What a DUF1877 Family Protein Asks of a Minibinder

The target is a DUF1877 family protein from Streptomyces, and the binder is a minibinder of 67 residues.

Target sequence: MSAEFTMRRISPVVYDRMMRGEPPFPYRYVAESGQVAKRWEITAVILAHGNQADPGPAVAIVGGRRIPGEPDDHGGTRAFSAAEVVTVAQALEAFSEDEFQRRFERLDFTGVLGAESDGRPGHGIDIYLDCLHHLRAFYGAAGRAGNAMMLWLA

Starting binder sequence: SYEEARDRLLADGEYTLGDWRIRYDPKKDEYELRNEKTGRTIIYDAKEVGISRAIFILFMDYYADNP

In silico complex, binder last:
């Protein structure tokens, strides 16, 4: 079982066909190959806030619509429409890096992959900020290109 | 929140988010994610899927149903 989070840009045409349950388009026909965001679990805890109905920018990792006919284990493969990608990209851009640092310093990460036994992250903040910057760059590029998105745990 | 789910799972062995329920079975060392409305059930070996991963999968299932 991989600990990696995968994102892949797809065209709106591929998105629409997929969401209608049309089977014929393997992943390799998408506009841009997926990005693998390492250390996503600690980053996701930092991006999430205490509101279960609104995860804030953590939606970039844990959000998305279920794709008809796809396996649903491990959260399944999920998708954002092109419009939703723009919204997620905006949420990622709006998230304060000062707030990111504050959460990194104050939160208890016990039980999160990559945390030490005392609940502290296993790396310095720059490692996890790089994950935020990677998410911003990928969602931003997809949004500017009018792409939809697929996301899953690999 | 993630912290609430973790605290409940550690203390009570279960947590509910919308129609989805996560339970930890210490005899089998497994996390069970069940949609209580549909009965859809998915089981994860805790040796392969840790507590944080299981909680995030719960959130993914919740948001997939409530976009």
């Amino acid at each position: 079982m991989s600990a990696e989070f995968t994102m892949r840009r797809i065209s709106p045409v591929v998105y629409d066909r997929m969401m209608r349950g049309e089977p014929p388009f393997p992943y390799r026909y998408v506009a841009e190959s997926g990005q693998v965001a390492k250390r996503w679990e600690i980053t996701a805890v930092i991006l999430a806030h205490g509101n279960q109905a609104d995860p804030g920018p953590a939606v970039a990792i844990v959000g998305g619509r279920r794709i008809p006919g796809e396996p649903d284990d491990h959260g399944g493969t999920r998708a954002f429409s092109a419009a939703e990608v723009v919204t997620v990209a905006q949420a990622l851009e709006a998230f304060s890096e000062d707030e990111f640092q504050r959460r990194f310093e104050r939160l208890d990460f016990t039980g999160v992959l990559g945390a030490e036994s005392d609940g502290r992250p296993g790396h310095g903040i720059d490692i996890y900020l790089d994950c935020l910057h990677h998410l911003r760059a990928f969602y931003g590029a997809a949004g500017r290109a009018g792409n939809a998105m697929m996301l899953w745990l690999a | 929140s993630y912290e609430e789910a973790r605290d409940r799972l550690l203390a009570d062995g279960e947590y509910t988010l919308g129609d989805w329920r996560i339970r930890y079975d210490p005899k089998k060392d497994e996390y069970e994610l069940r949609n209580e409305k549909t009965g859809r059930t998915i089981i994860y070996d805790a040796k392969e899927v840790g507590i944080s991963r299981a909680i995030f999968i719960l959130f993914m299932d919740y948001y997939a149903d409530n976009p």

Everything said here about structure or binding comes from computational prediction; nothing was measured in a laboratory.

The first design combined V49Y + M60E. In the starting binder, Val49 sat in a loop and only grazed the target's Met1 and His74. Met60, on the second helix, lay against the target's Val62, Gly75, Arg78 and Leu153. The pair was worth a look because it was predicted to impair binding severely, so the starting design stayed the incumbent. The model gave no trustworthy placement for either new side chain. A likely problem is the charged glutamate replacing a greasy methionine beside Val62 and Leu153, though the tyrosine may have contributed.

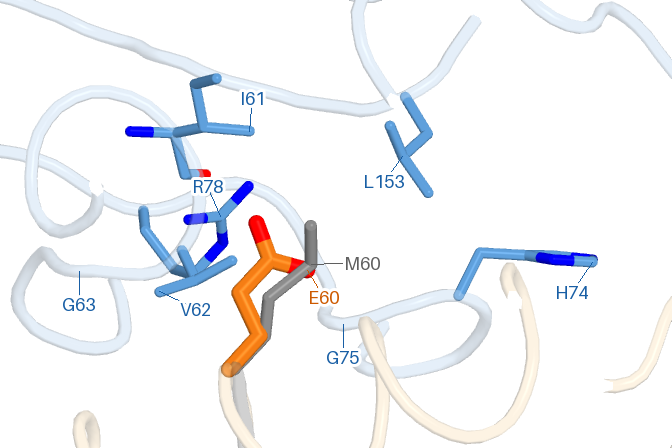
Close-up of M60E laid onto the earlier design's pose, with the old side chain in gray, the new one in orange, and target residues Ile61, Val62, Gly63, His74, Gly75, Arg78 and Leu153 in blue. Here and below, any dashes link polar atoms that lie close in one sampled model; the description keeps to bonds found in a majority of the models.

S52Y changed a residue near the start of the second helix. Ser52 hydrogen-bonded to the target's Glu41 and to the backbone of Gly111 and Leu113, and it also touched Val112. Predicted binding by the S52Y variant trailed that of the incumbent, which was kept. The new pose was too uncertain to read contacts from. Size is the plain suspect: tyrosine is far bulkier than serine, and the space that suited a small hydroxyl side chain may not have admitted a ring.

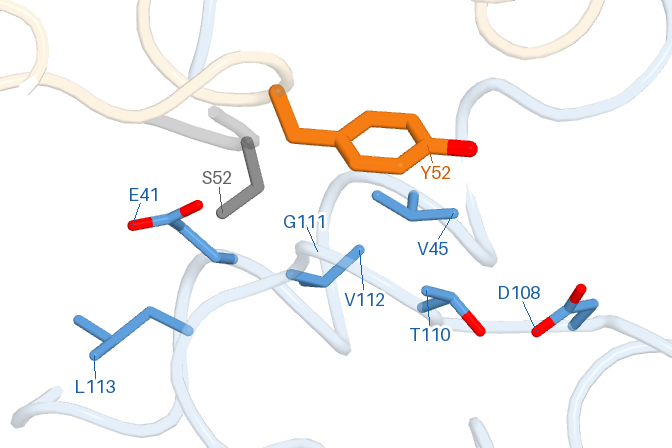
Close-up of S52Y with target residues Glu41, Val45, Asp108, Thr110, Gly111, Val112 and Leu113.

Y2R + Y63R put two arginines in place of two tyrosines. Tyr2, on the first helix, packed against the target's Val45 and Val112. Tyr63, toward the end of the second helix, packed against Pro55 and Val62 and hydrogen-bonded to the backbone of Gln52. For this binder, the double mutation was predicted to hinder binding badly, and the incumbent did not change. Neither arginine had a reliable modelled position. Both tyrosines had rested on nonpolar target residues, where a charged side chain is probably a poor substitute, but the pair cannot show which swap did more harm.

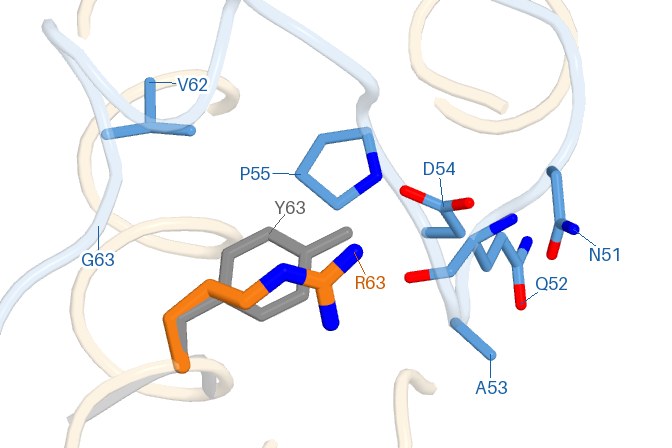
Close-up of Y63R laid onto the earlier design's pose, with target residues Asn51, Gln52, Ala53, Asp54, Pro55, Val62 and Gly63.

Y44L + A64G came next. Tyr44, on the fourth strand, stacked against the target's His74 and hydrogen-bonded to its backbone; Ala64, on the second helix, touched Arg66. In this model, the two mutations appeared to leave the binder worse at binding the target, so neither was carried forward. The new contacts could not be read with confidence. Leucine cannot make the hydrogen bond that tyrosine's hydroxyl allowed, which may explain part of the loss, while glycine may have loosened the helix.

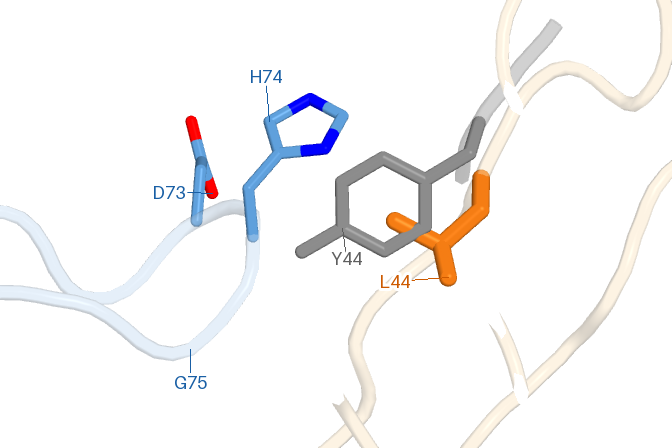
Close-up of Y44L with target residues Asp73, His74 and Gly75.

F59L trimmed an aromatic ring on the second helix. Phe59 had come only loosely near the target's Val62. The mutation was worth a look because it was predicted to improve binding by a large margin, and F59L became part of the new incumbent. Leu59 now packed against Val62. Elsewhere, the binder's Ser1 reached Gln52 and Glu3 hydrogen-bonded to His49, while Tyr2 lost Val112, Arg6 lost its salt bridge with Asp108, and Ser52 lost its hydrogen bond to the backbone of Gly111. This mixed exchange does not account for so large a gain; perhaps the smaller side chain simply fit better beside Val62.

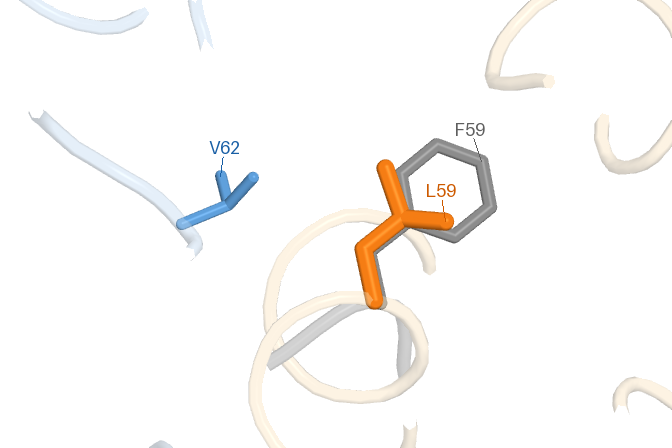
Close-up of F59L with target residue Val62.

S1M altered the binder's first residue, in the loop before the first helix. Ser1 lay against the target's Gln52 and shared a backbone-to-backbone hydrogen bond with it. Predicted binding by the S1M variant surpassed that of the incumbent, and the methionine was kept. Met1 gave up those contacts and packed against Ala53 instead. Its larger, greasier side chain probably had more to offer a nonpolar neighbor than serine did.

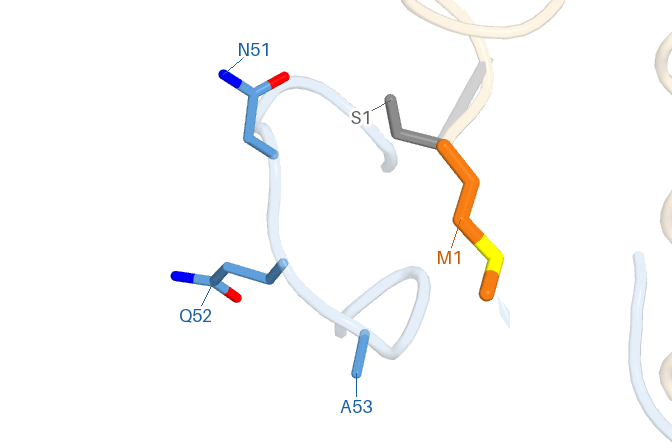
Close-up of S1M with target residues Asn51, Gln52 and Ala53.

R40Q removed a positive charge from the fourth strand, where Arg40 formed a salt bridge with the target's Asp72. For this binder, R40Q was predicted to hinder binding severely, so the arginine stayed. Gln40 still hydrogen-bonded to Asp72, and the binder gained a contact between Met1 and Gln52 and a hydrogen bond from Arg6 to the backbone of Asp108. None of that made up the difference. The likely lesson is that a neutral side chain could not replace the charge attraction to Asp72.

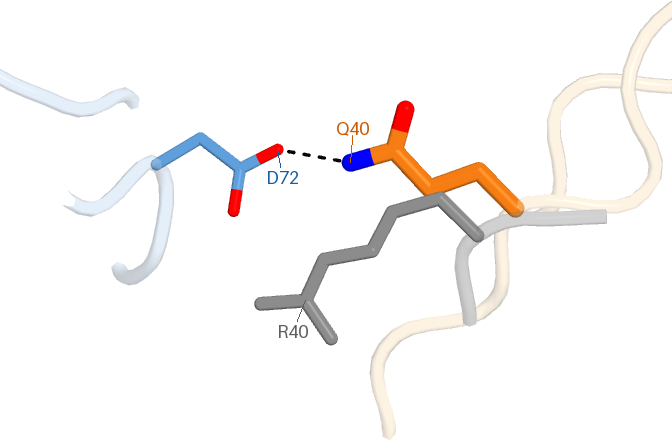
Close-up of R40Q with target residue Asp72.

R53Y also removed an arginine, this time on the second helix. Arg53 packed against the target's Ala3, Trp40 and Glu41 and formed a salt bridge with Glu41. In this model, R53Y appeared to leave the binder no better or worse at binding the target, and the incumbent was retained. Tyr53 kept Ala3 and Trp40, added His74 and Leu153, and hydrogen-bonded to His74. Those new aromatic and polar contacts may have paid for the lost salt bridge.

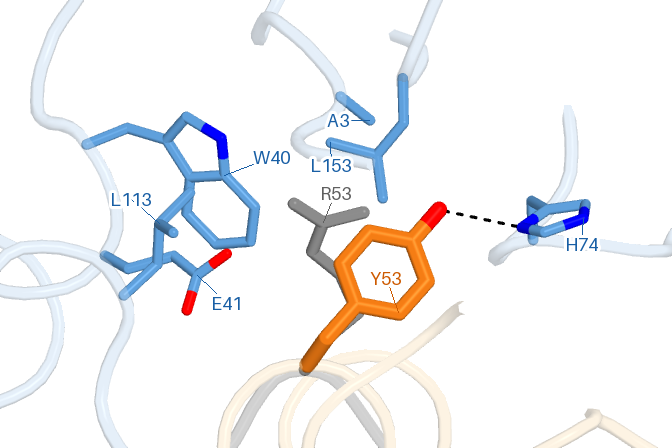
Close-up of R53Y with target residues Ala3, Trp40, Glu41, His74, Leu113 and Leu153.

M1S + Y63H returned the first residue to serine and changed the ring at position 63. Met1 had packed against the target's Ala53, and Tyr63 against Pro55 and Val62. The pair was worth a look because it was not predicted to move binding noticeably, and neither mutation was adopted. Ser1 now touched Asn51, while His63 held Pro55 and exchanged Val62 for Gly63. The contacts show one modest set traded for another; whether one change offset the other cannot be told from the pair.

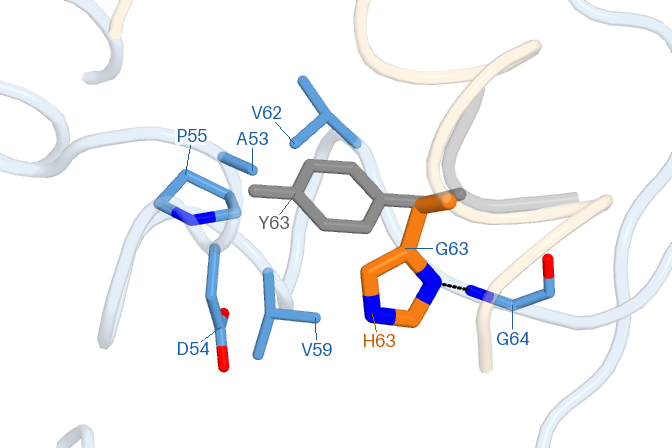
Close-up of Y63H with target residues Ala53, Asp54, Pro55, Val59, Val62, Gly63 and Gly64.

I42K + F56L joined a strand change to a helix change. Ile42, on the fourth strand, lay against the target's Asp72 and Asp73. Phe56, on the second helix, packed against Trp40, Ala44, Val45 and Val62. Predicted binding by this variant surpassed that of the incumbent, so both mutations were carried forward. Lys42 formed a salt bridge with Asp72 and hydrogen-bonded to its backbone, despite sitting near the like-charged Arg66. Leu56 held Trp40 and Ala44 and picked up Glu41. Met1 and Tyr2 also gained backbone-to-backbone hydrogen bonds with Ala48. A positive charge beside two aspartates is a plausible source of the gain, but the two mutations were not separated.

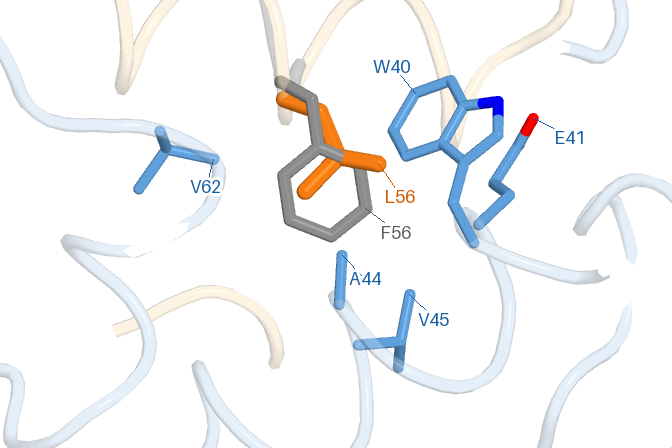
Close-up of F56L with target residues Trp40, Glu41, Ala44, Val45 and Val62.

E3L replaced an acid on the first helix. Glu3 packed against the target's His49 and hydrogen-bonded to it. For this binder, E3L was predicted to be binding-neutral, and Glu3 stayed in the incumbent. Leu3 gave up His49 and packed against Leu107, while Met1 added a contact with Asn51. A greasy contact seems to have stood in for a polar one at little net cost.

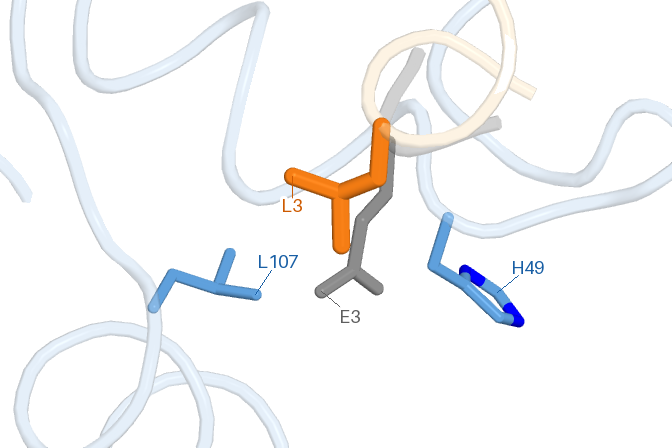
Close-up of E3L with target residues His49 and Leu107.

E3L + Y63F paired that leucine with the loss of a hydroxyl on the second helix. In the incumbent, Glu3 still held His49, and Tyr63 packed against the target's Pro55, Val59, Val62 and Gly63 without a hydrogen bond. In this model, the pair appeared to leave the binder better at binding the target, and both mutations were kept. Leu3 touched both His49 and Leu107, and Phe63 kept all of Tyr63's neighbors. Arg53 regained packing with Glu41, and Leu56 reached Val62. Since E3L alone had made no clear difference, the gain depended on Y63F, alone or in combination. Removing an unpaired hydroxyl from nonpolar surroundings is a reasonable explanation.

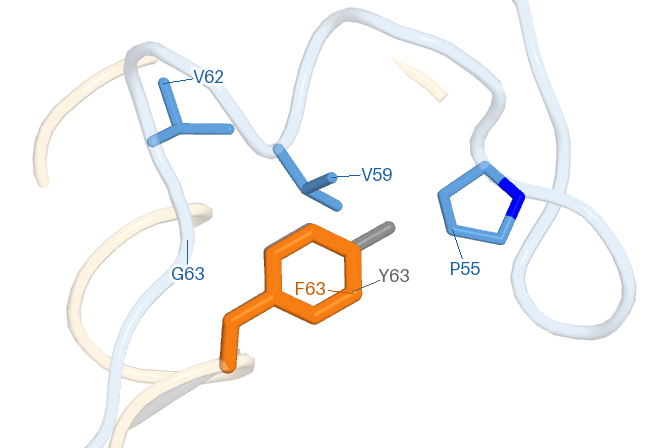
Close-up of Y63F with target residues Pro55, Val59, Val62 and Gly63.

M1S was then made by itself. Met1 now packed against the target's Gly50, Asn51 and Gln52 and shared a backbone-to-backbone hydrogen bond with Gly50. The mutation was worth a look because it was predicted to impair binding, so methionine remained. Ser1 made only faint contact with the stretch from Ala48 to Asn51, and Leu56 lost Val62, although the binder's Asp61 gained a salt bridge with Arg66. Serine was probably too short to cover the surface methionine had covered.

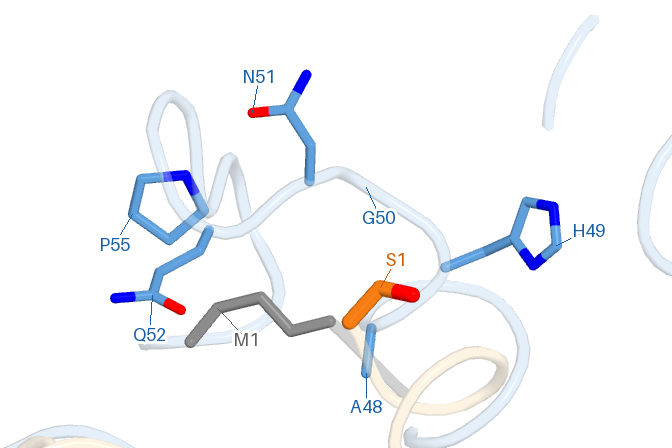
Close-up of M1S with target residues Ala48, His49, Gly50, Asn51, Gln52 and Pro55.

V49A + D61Q touched the loop and the second helix. Val49 just brushed the target's His74, and Asp61 sat near Arg66, Asp72 and Gly75 without firm contact. Predicted binding by this variant trailed that of the incumbent, which held its place. Ala49 touched nothing steadily, yet Gln61 hydrogen-bonded to Arg66 and to the backbone of Asp72 and Gly75. Tyr44 lost its packing on His74, and Tyr62 lost Gln52. The added hydrogen bonds make the result hard to explain from contacts alone; losing a negative charge near Arg66 may have mattered.

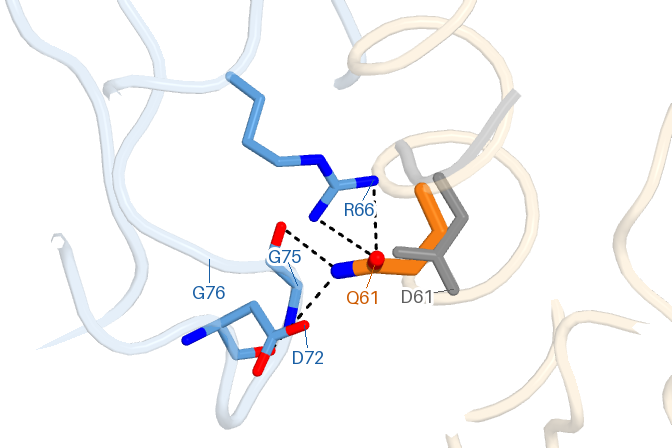
Close-up of D61Q with target residues Arg66, Asp72, Gly75 and Gly76.

M60L exchanged one greasy side chain for another on the second helix. Met60 packed against the target's Trp40, Val62, Gly75, Arg78 and Leu153. For this binder, M60L was predicted to hinder binding severely, and methionine was kept. Leu60 retained every neighbor except Trp40. Leucine is shorter and branched, so it may have filled this space less well; being nonpolar was apparently not enough.

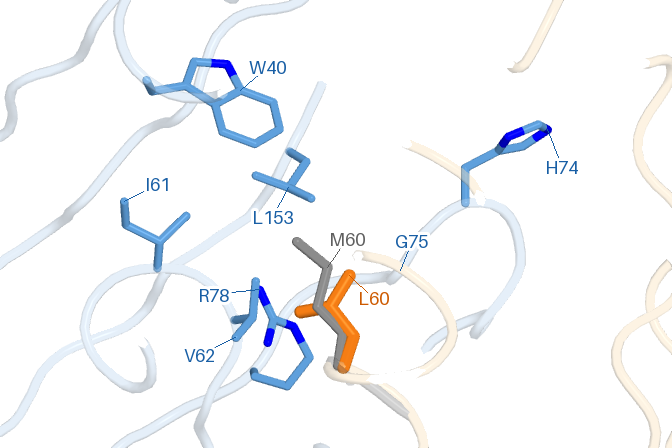
Close-up of M60L with target residues Trp40, Ile61, Val62, His74, Gly75, Arg78 and Leu153.

L59N placed a polar amide on the second helix, where Leu59 packed against the target's Val62. In this model, L59N appeared to leave the binder worse at binding the target, so the leucine stayed. Asn59 still touched Val62, but Met1 shifted toward Ala44, Ala48 and Val62, giving up Asn51, Gln52 and its backbone hydrogen bond with Gly50. A polar side chain against valine is the likeliest fault.

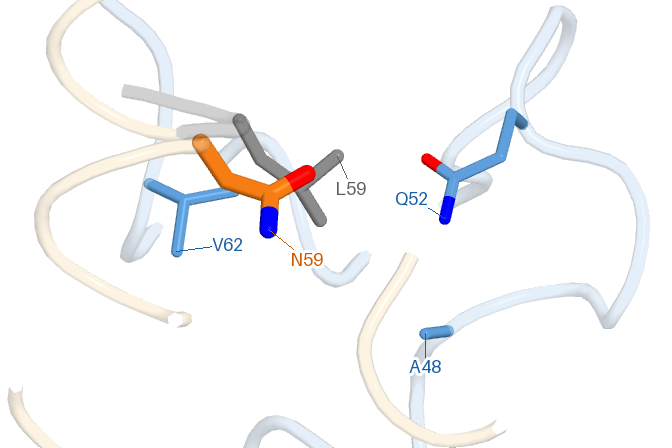
Close-up of L59N with target residues Ala48, Gln52 and Val62.

L59F + D65I restored the original phenylalanine and replaced an acid near the end of the second helix. Leu59 packed against the target's Val62, and Asp65 formed a salt bridge with Arg66. The pair was worth a look because it was predicted to impair binding, and the incumbent was unchanged. Phe59 still met Val62. Ile65 packed against Arg65 and made backbone-to-backbone hydrogen bonds with Gly64 and Arg66, but its side chain could no longer pair with Arg66's charge. That loss may have hurt, as may the bulkier ring; the pair leaves their shares unknown.

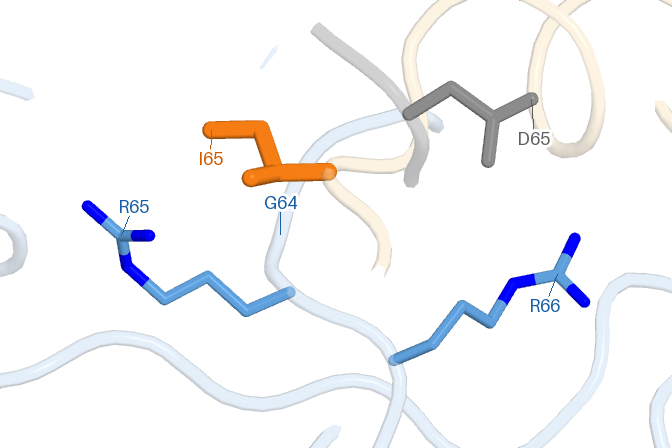
Close-up of D65I with target residues Gly64, Arg65 and Arg66.

E48G altered a loop residue that barely approached the target's Met1. Predicted binding by the E48G variant resembled that of the incumbent, and Glu48 was kept. Gly48 made no steady contact, and Arg53 lost its packing on Glu41. With so little contact at position 48 to begin with, a small effect is unsurprising.

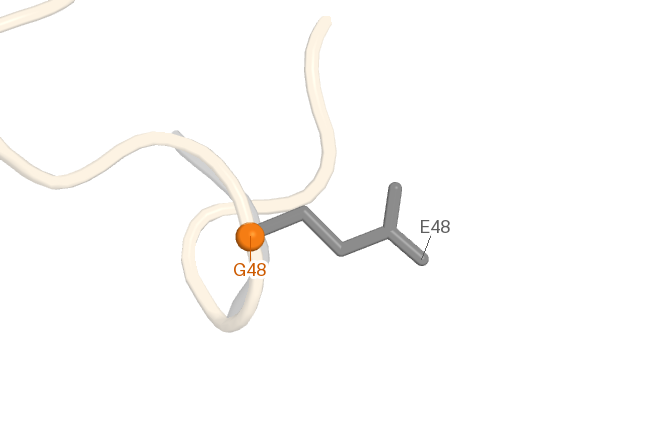
Close-up of E48G, with no target residue close enough to be drawn.

The best design overall was therefore the one that carried S1M, E3L, I42K, F56L, F59L and Y63F together. Its binding was predicted to be far better than the starting design's, with a confidently modelled interface.

Final binder sequence: MYLEARDRLLADGEYTLGDWRIRYDPKKDEYELRNEKTGRTKIYDAKEVGISRAILILLMDYFADNP

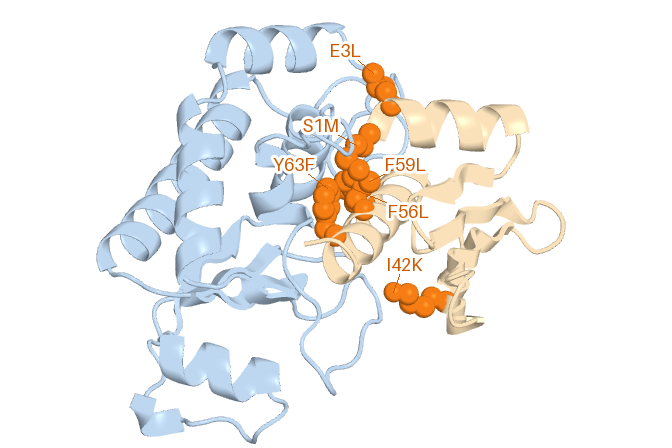
The whole final complex, with the target in pale blue, the binder in pale orange, and the side chains that differ from the start shown as orange spheres.

The predictions favor a second helix that presents nonpolar side chains of the right shape. Position 60 wants methionine against the target's Trp40, Val62, Gly75, Arg78 and Leu153; even leucine fell far short. Position 59 favors leucine beside Val62 over phenylalanine or asparagine. Position 63 favors a ring against Pro55, Val59 and Val62, with phenylalanine looking best, though its gain came alongside E3L. Position 52 favors a small serine near Glu41 and Val112, not a bulky tyrosine.

Along the fourth strand, the predictions favor positive charge facing the target's acids. Arg40 pairs with Asp72, and a neutral glutamine was much worse. Lys42 also suits Asp72, although its benefit was never separated from F56L. Tyr44 appears useful at His74, but it was tested only together with A64G. Near the target's Arg66, keeping the binder's acids at positions 61 and 65 looks prudent, again with the doubt that paired mutations leave.

At the front of the binder, methionine at position 1 is favored near Gly50, Asn51 and Gln52: it beat serine in both single swaps, though M1S alongside Y63H made little difference. Positions 3, 48 and 53 looked more forgiving in the single changes tried. What the predictions advise against is charge or polarity against the Val62 surface, bulk at position 52, and giving up the positive charge opposite Asp72. They also caution against counting contacts alone, since some variants gained hydrogen bonds and were still predicted to bind worse.